A minibinder for a lumazine-binding domain-containing protein from Morganella morganii

The surface this binder covers is mostly helical, with a short loop, and mixes hydrophobic side chains with charged ones. It belongs to a lumazine-binding domain-containing protein from Morganella morganii, and the sequence shown may be a single domain. Every structure and every effect on binding described here is inferred by computation, not observed.

Target sequence: MDATKNKDVFFETSIQLHQEIDAFSLPIHWGMLIAKKPFFAEVARIIGRQARLNDAFTFSQVFRRMSMLYGETQATSRALSAVLRTMAELGVIDRSNKPTSYSVVPMQEKVSNHIANWLTTAAMISLNKVSISIDEVLADQVFFPFQIDINLNTLDASTFEYLQQGNSIVVFKRNLYS

Starting binder, 64 residues with three helices: DDDDDDDDFIEKFAKLFFQKLKKKKKPTKIELFALALFKAVFSDDDGFDEIVDKAFNLVKKLLR

Modelled complex:
Amino acid sequence: MDATKNKDVFFETSIQLHQEIDAFSLPIHWGMLIAKKPFFAEVARIIGRQARLNDAFTFSQVFRRMSMLYGETQATSRALSAVLRTMAELGVIDRSNKPTSYSVVPMQEKVSNHIANWLTTAAMISLNKVSISIDEVLADQVFFPFQIDINLNTLDASTFEYLQQGNSIVVFKRNLYS
Amino acid sequence: DDDDDDDDFIEKFAKLFFQKLKKKKKPTKIELFALALFKAVFSDDDGFDEIVDKAFNLVKKLLR
């Protein structure tokens, strides 16, 4: 058994997850996107937070929030438009009205425990965190298109260690295993 | 060179996804877009708007 395999397990695991499915899995592609493209992840968090308050949102509502982070520029506007087109083509949002209004599409795909653990790592990468509480994962609106369920019973001990810190369970990614 | 280690695994993922879609008689529009997006996102460091334009152009070619 080869001990030289100490690279980023996240991307290697995506290959294993993909081998386990027939063709396409939105949660797997979503995890790749949020881990690799921070702008995409932040738009997803804004939409997820807005969706808790109202089924619909507008370009302007998201642009205002993104402008606070990236500047009120043509580049920010074009990138946001491209992200919204992407999400619409992936089927996670839909145009509600003619004038730049959107709604979140209810997703029916169940996220397996294996994918949920992998998506926990995606969130840590997206947030640039070495640890995250289970409560933070469950509350992370970046996963608005689907349901994440993580608890001590379903946590992948080969991927994570955990500590109880007061009333919360904090997980961190294991290092140095092939 | 350091950042290229991620690209090796990402390239393997894209090849696997492509091979699975080739086996389908009728891949869905979502699947074709996801493939095109993935190839564009992970082949360049362009801005996200340019990546999406490349993906739409690839899907347009695949549908014709």

Each design is made from the best design so far and compared with it. All replacements are in the binder.

1. What does D7F, in the binder's first helix, do? The replacement is predicted to be tolerated. Neither aspartate nor phenylalanine keeps a steady contact with the target, so the ring apparently finds nothing to bury itself against. D7 stays.

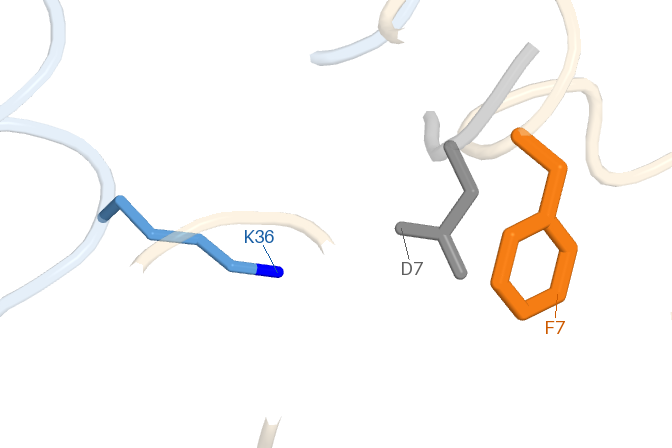
D7F near target K36, with the old side chain gray, the new one orange and target residues blue, as in all the close-ups. Dashes in these pictures mark polar contacts in a single prediction; some don't hold up in repeat predictions, and the text doesn't count them.

2. How does the same helix respond to L16P? By the model, binding is about as likely as before. Leucine lies against target H18 and Q19, whereas proline makes no lasting contact. Binder K20 loses its packing with target H18 and A23, while binder D6 gains a salt bridge to target K36. Proline usually strains a helix, so the leucine's contacts seem dispensable and this spot forgiving. L16 is retained.

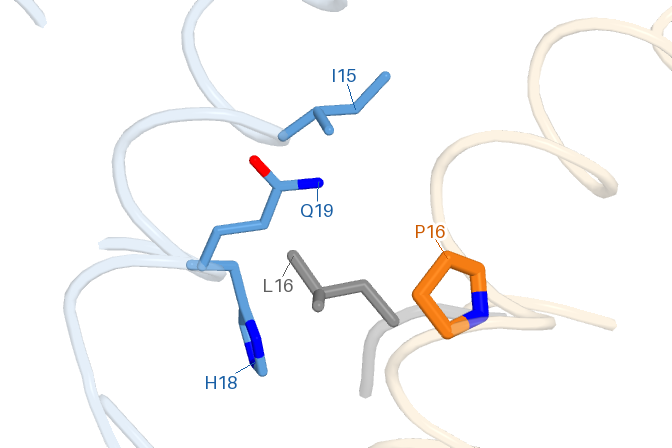
L16P with target I15, H18 and Q19.

3. What comes of F42A, in the second helix? A large predicted gain. The phenylalanine rests on target M32 and K36, and alanine gives up both. Yet binder D6 and D7 now form salt bridges with target K36, and binder F9 reaches target D8. The ring may have crowded the lysine, keeping it from acidic partners. F42A is carried forward.

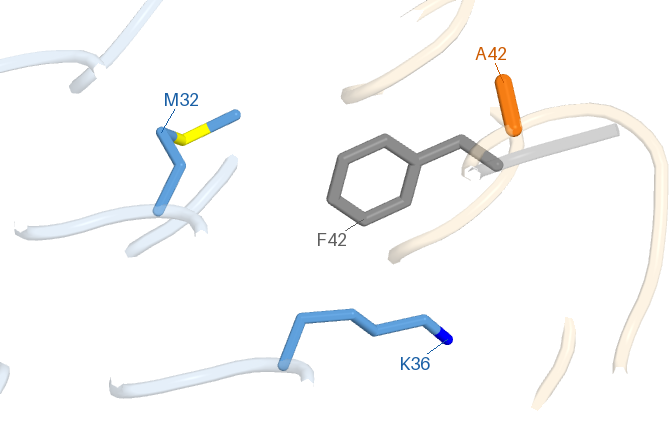
F42A with target M32 and K36.

4. What happens when D2K, D6W and F9N arrive together? The modelled interface deteriorates. Position 2, in the opening loop, has no steady contact either way. W6 touches target K7, F11 and K36 but cannot make the aspartate's salt bridges to those lysines. N9 keeps only target F11, where phenylalanine also meets D8, E12 and I15. Lost charge pairing and lost hydrophobic cover are both plausible causes, and this design cannot separate them. None of the three is kept.

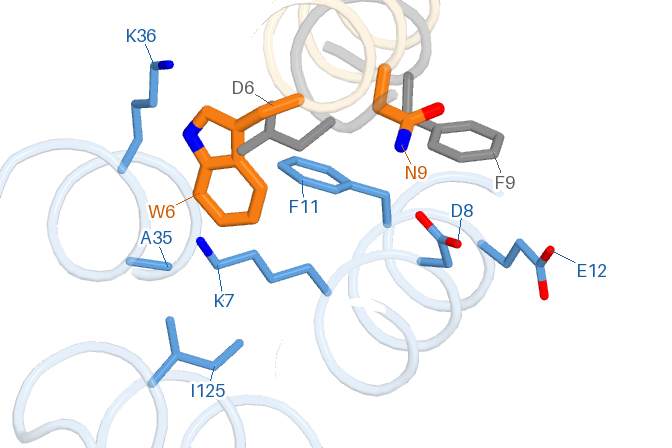
D6W and F9N with target residues including K7, D8, F11, E12 and K36.

5. And F17P, further along the first helix? This design is far less likely to bind, by the model. The phenylalanine sits among target H18, A23, F24 and H29, while proline reaches only H18. A few new contacts elsewhere do not compensate. Emptying this largely aromatic niche probably matters most, though proline may also distort the helix. F17 stays.

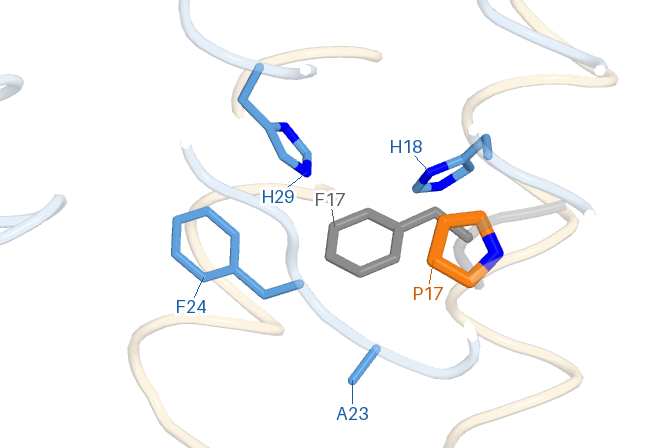
F17P with target H18, A23, F24 and H29.

6. How does F48M fare in the third helix? The prediction is essentially unchanged. Phenylalanine contacts target K37, F40, A82, V83 and T86, and the slimmer methionine keeps only K37 and V83. A new backbone hydrogen bond between binder D46 and target K37 may offset the thinner packing. The replacement is not adopted.

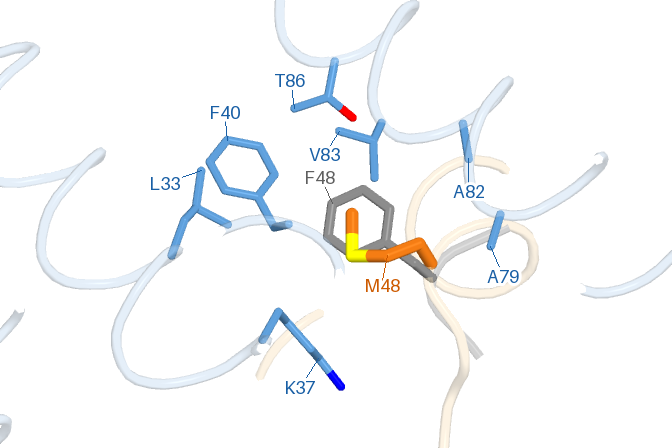
F48M with target residues including K37, F40, A82, V83 and T86.

7. What difference does the extra carbon of V41I make? It is predicted to be advantageous. From the second helix, valine only grazes target K36 and K37, whereas isoleucine settles against both. Lysine has a long hydrocarbon stem beneath its charge, which plausibly suits the longer hydrophobic side chain. Although binder F17 loses touch with target A23, V41I joins the best design so far.

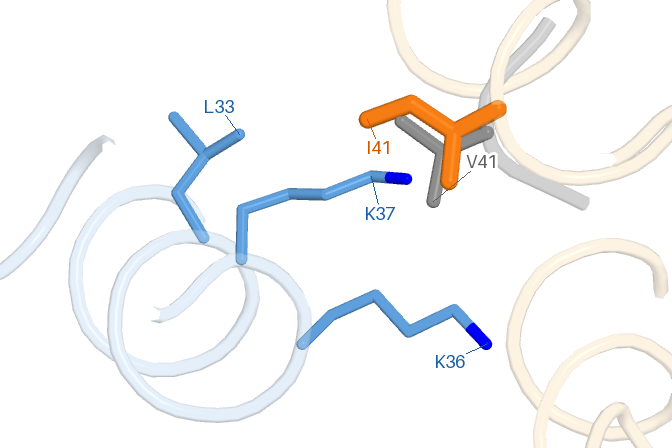
V41I with target L33, K36 and K37.

8. What about F48W? The modelled interface improves. Tryptophan retains target K37, F40 and V83, lets go of A82, and adds F39, A79 and T86. Binder L37 also comes against target T86. The double ring seems to span this mostly hydrophobic hollow more fully than phenylalanine or methionine does. F48W is kept.

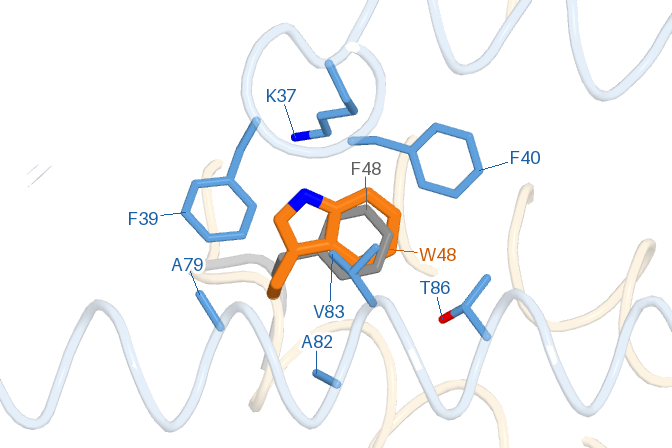
F48W with target K37, F39, F40, A79, A82, V83 and T86.

9. What follows from L37M, in the second helix? The predicted loss is large. Leucine fits against target L33 and T86, while methionine loses L33 and scarcely reaches T86. Both are hydrophobic and similar in size, so the likely difference is shape: a branched tip may fill this space in a way that a flexible, unbranched chain does not. L37 remains.

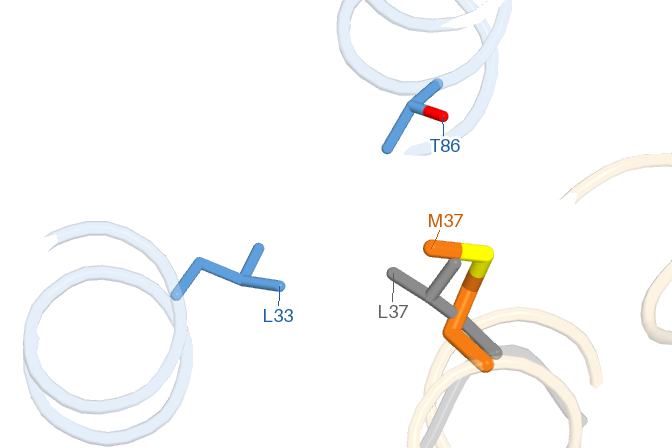
L37M with target L33 and T86.

10. What does the hydroxyl of F56Y bring to the third helix? There is neither a predicted gain nor a loss. Tyrosine forms a hydrogen bond to target E89 and still lies against it, but gives up the phenylalanine's contact with target R85. The exchange may simply be even, since an exposed hydrogen bond competes with water. F56 stays.

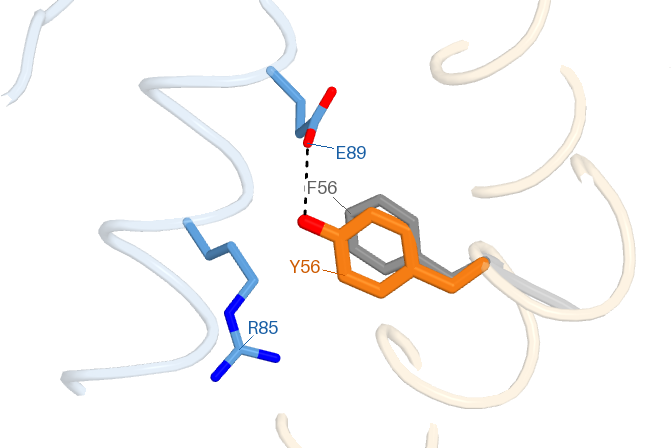
F56Y with target R85 and E89.

11. How do F9L, F38L and D53N, one in each helix, fare together? The design is more likely to bind, by the model. L9 meets target D8, F11 and E12, just as phenylalanine does. L38 holds target H29 and M32 but releases L33, and position 53 has no steady contact before or after. Elsewhere, binder D2 reaches target T4 and binder K20 gains a hydrogen bond to the backbone of target D22, while binder D6 loses its packing with target K36. Smaller side chains may let the helices settle, but the contacts offer no clear explanation and no single replacement can be credited. All three are carried forward.

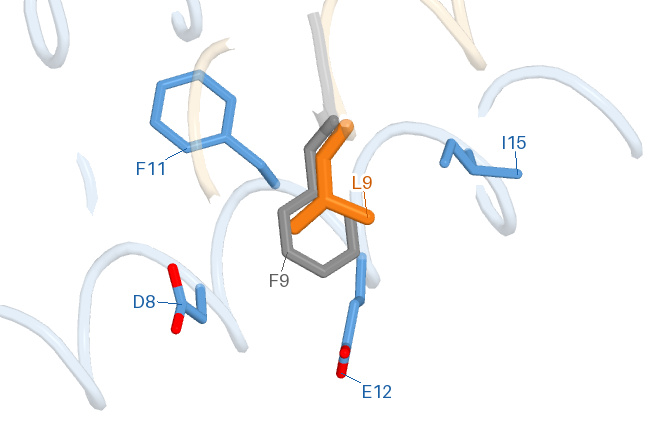
F9L with target D8, F11, E12 and I15.

12. What is the effect of combining L16N, E31M and I51R? The combination is predicted to be severely damaging. N16 and R51 make no steady contacts, where leucine brushes target I15 and H18 and isoleucine brushes target K37. M31 touches target F24, as glutamate does. Binder W48, meanwhile, loses target F39 and T86. Since position 16 tolerated proline earlier, its light contacts are an unlikely explanation. Arginine near target K37 might unsettle the third helix, but its role is not isolated. All three are dropped.

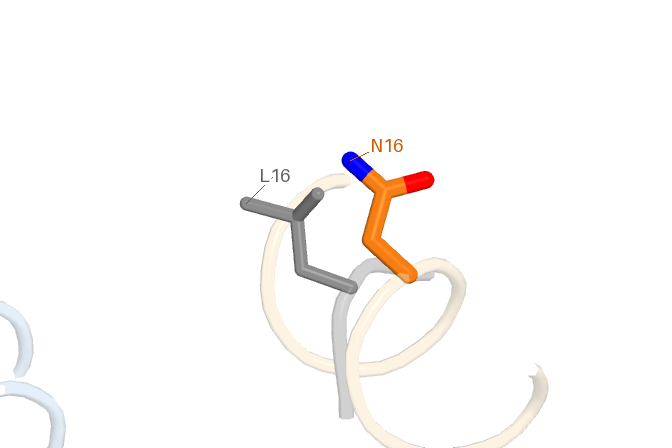
L16N, with the old binder laid onto the new pose and no target residue close enough to be drawn.

13. What does F13Y change in the first helix? The modelled interface holds level. Tyrosine keeps the ring's contacts with target S14, I15, H18, I28 and M32, loses H29, and adds a hydrogen bond to H18. Binder A34 now touches target H29. Either aromatic residue appears to fill the site, with no net benefit from the hydroxyl. F13 is retained.

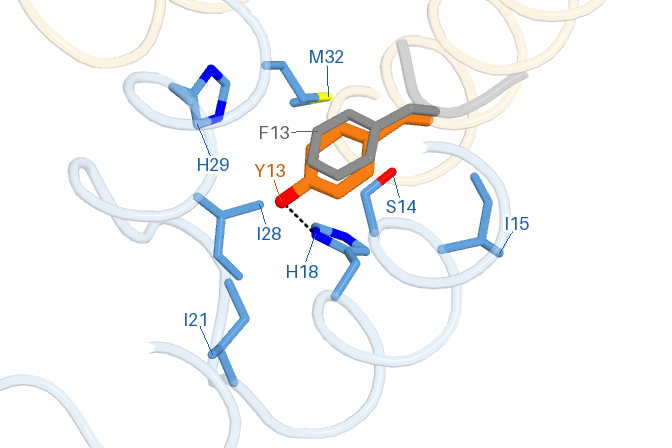
F13Y with target S14, I15, H18, I21, I28, H29 and M32.

14. Where do F13T, I30F and V52L lead? To a predicted loss. T13 forms a hydrogen bond to target S14 and touches H18 and M32, but abandons I15, I28 and H29. In the second helix, F30 meets target F24 and L90 as isoleucine does, and in the third, L52 adds target R85 to valine's contact with A82. Some packing appears along the first helix, but binder F17 and K20 lose contacts. Removing the ring at 13 is the likeliest cause, though the other replacements may contribute. None is adopted.

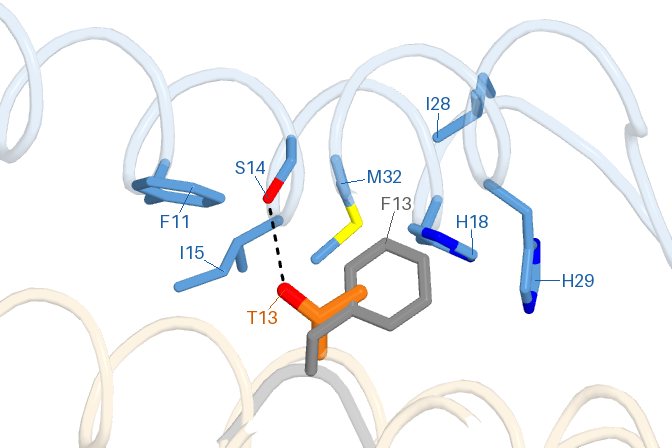
F13T with target F11, S14, I15, H18, I28, H29 and M32.

15. What does D5I do near the start of the first helix? It is predicted to be tolerated. Aspartate sits close to the like charge of target D8, and isoleucine replaces that pairing with a packing contact. Binder I41 also touches target K36. The repulsion may cost little at this presumably solvent-exposed edge. D5 stays.

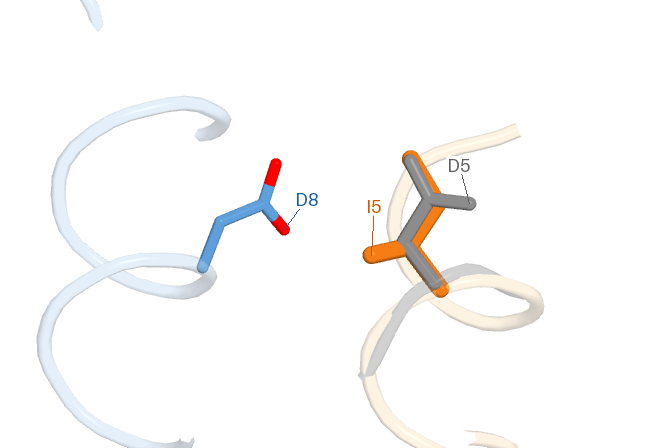
D5I with target D8.

The best design overall is design 11, which carries F9L, F38L, V41I, F42A, F48W and D53N. By the model, it is far more likely to bind than the starting binder, and its interface is predicted with confidence.

Final sequence: DDDDDDDDLIEKFAKLFFQKLKKKKKPTKIELFALALLKAIASDDDGWDEIVNKAFNLVKKLLR

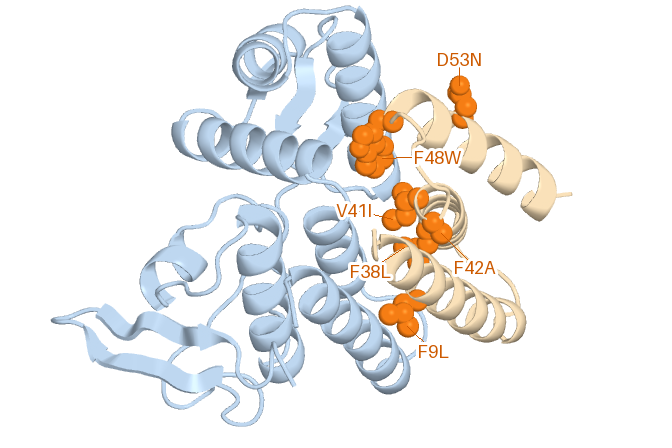
The whole final complex, with the target pale blue, the binder pale orange and the side chains that differ from the start shown as orange spheres.

What does this target want from a binder? The predictions favor hydrophobic side chains matched in shape to each site: an aromatic ring at binder position 13 beside target H18, I28 and M32, phenylalanine at 17 beside target F24 and H29, leucine at 37 against target L33 and T86, and tryptophan at 48 among target F39, F40 and V83. Around target K36 and K37, they favor isoleucine at 41 and a small residue at 42, with an aspartate nearby to pair with K36. Binder K20, with its hydrogen bonds to the target loop, and binder D49, paired with target R78, also contribute contacts, though neither is varied.

The predictions argue against proline at 17, methionine at 37 and phenylalanine at 42. Less firmly, because these come with other replacements, they discourage a small polar residue at 9 or 13, tryptophan at 6 and arginine at 51. Extra hydroxyls at 13 and 56, or relief of the like charge at 5, bring no predicted advantage.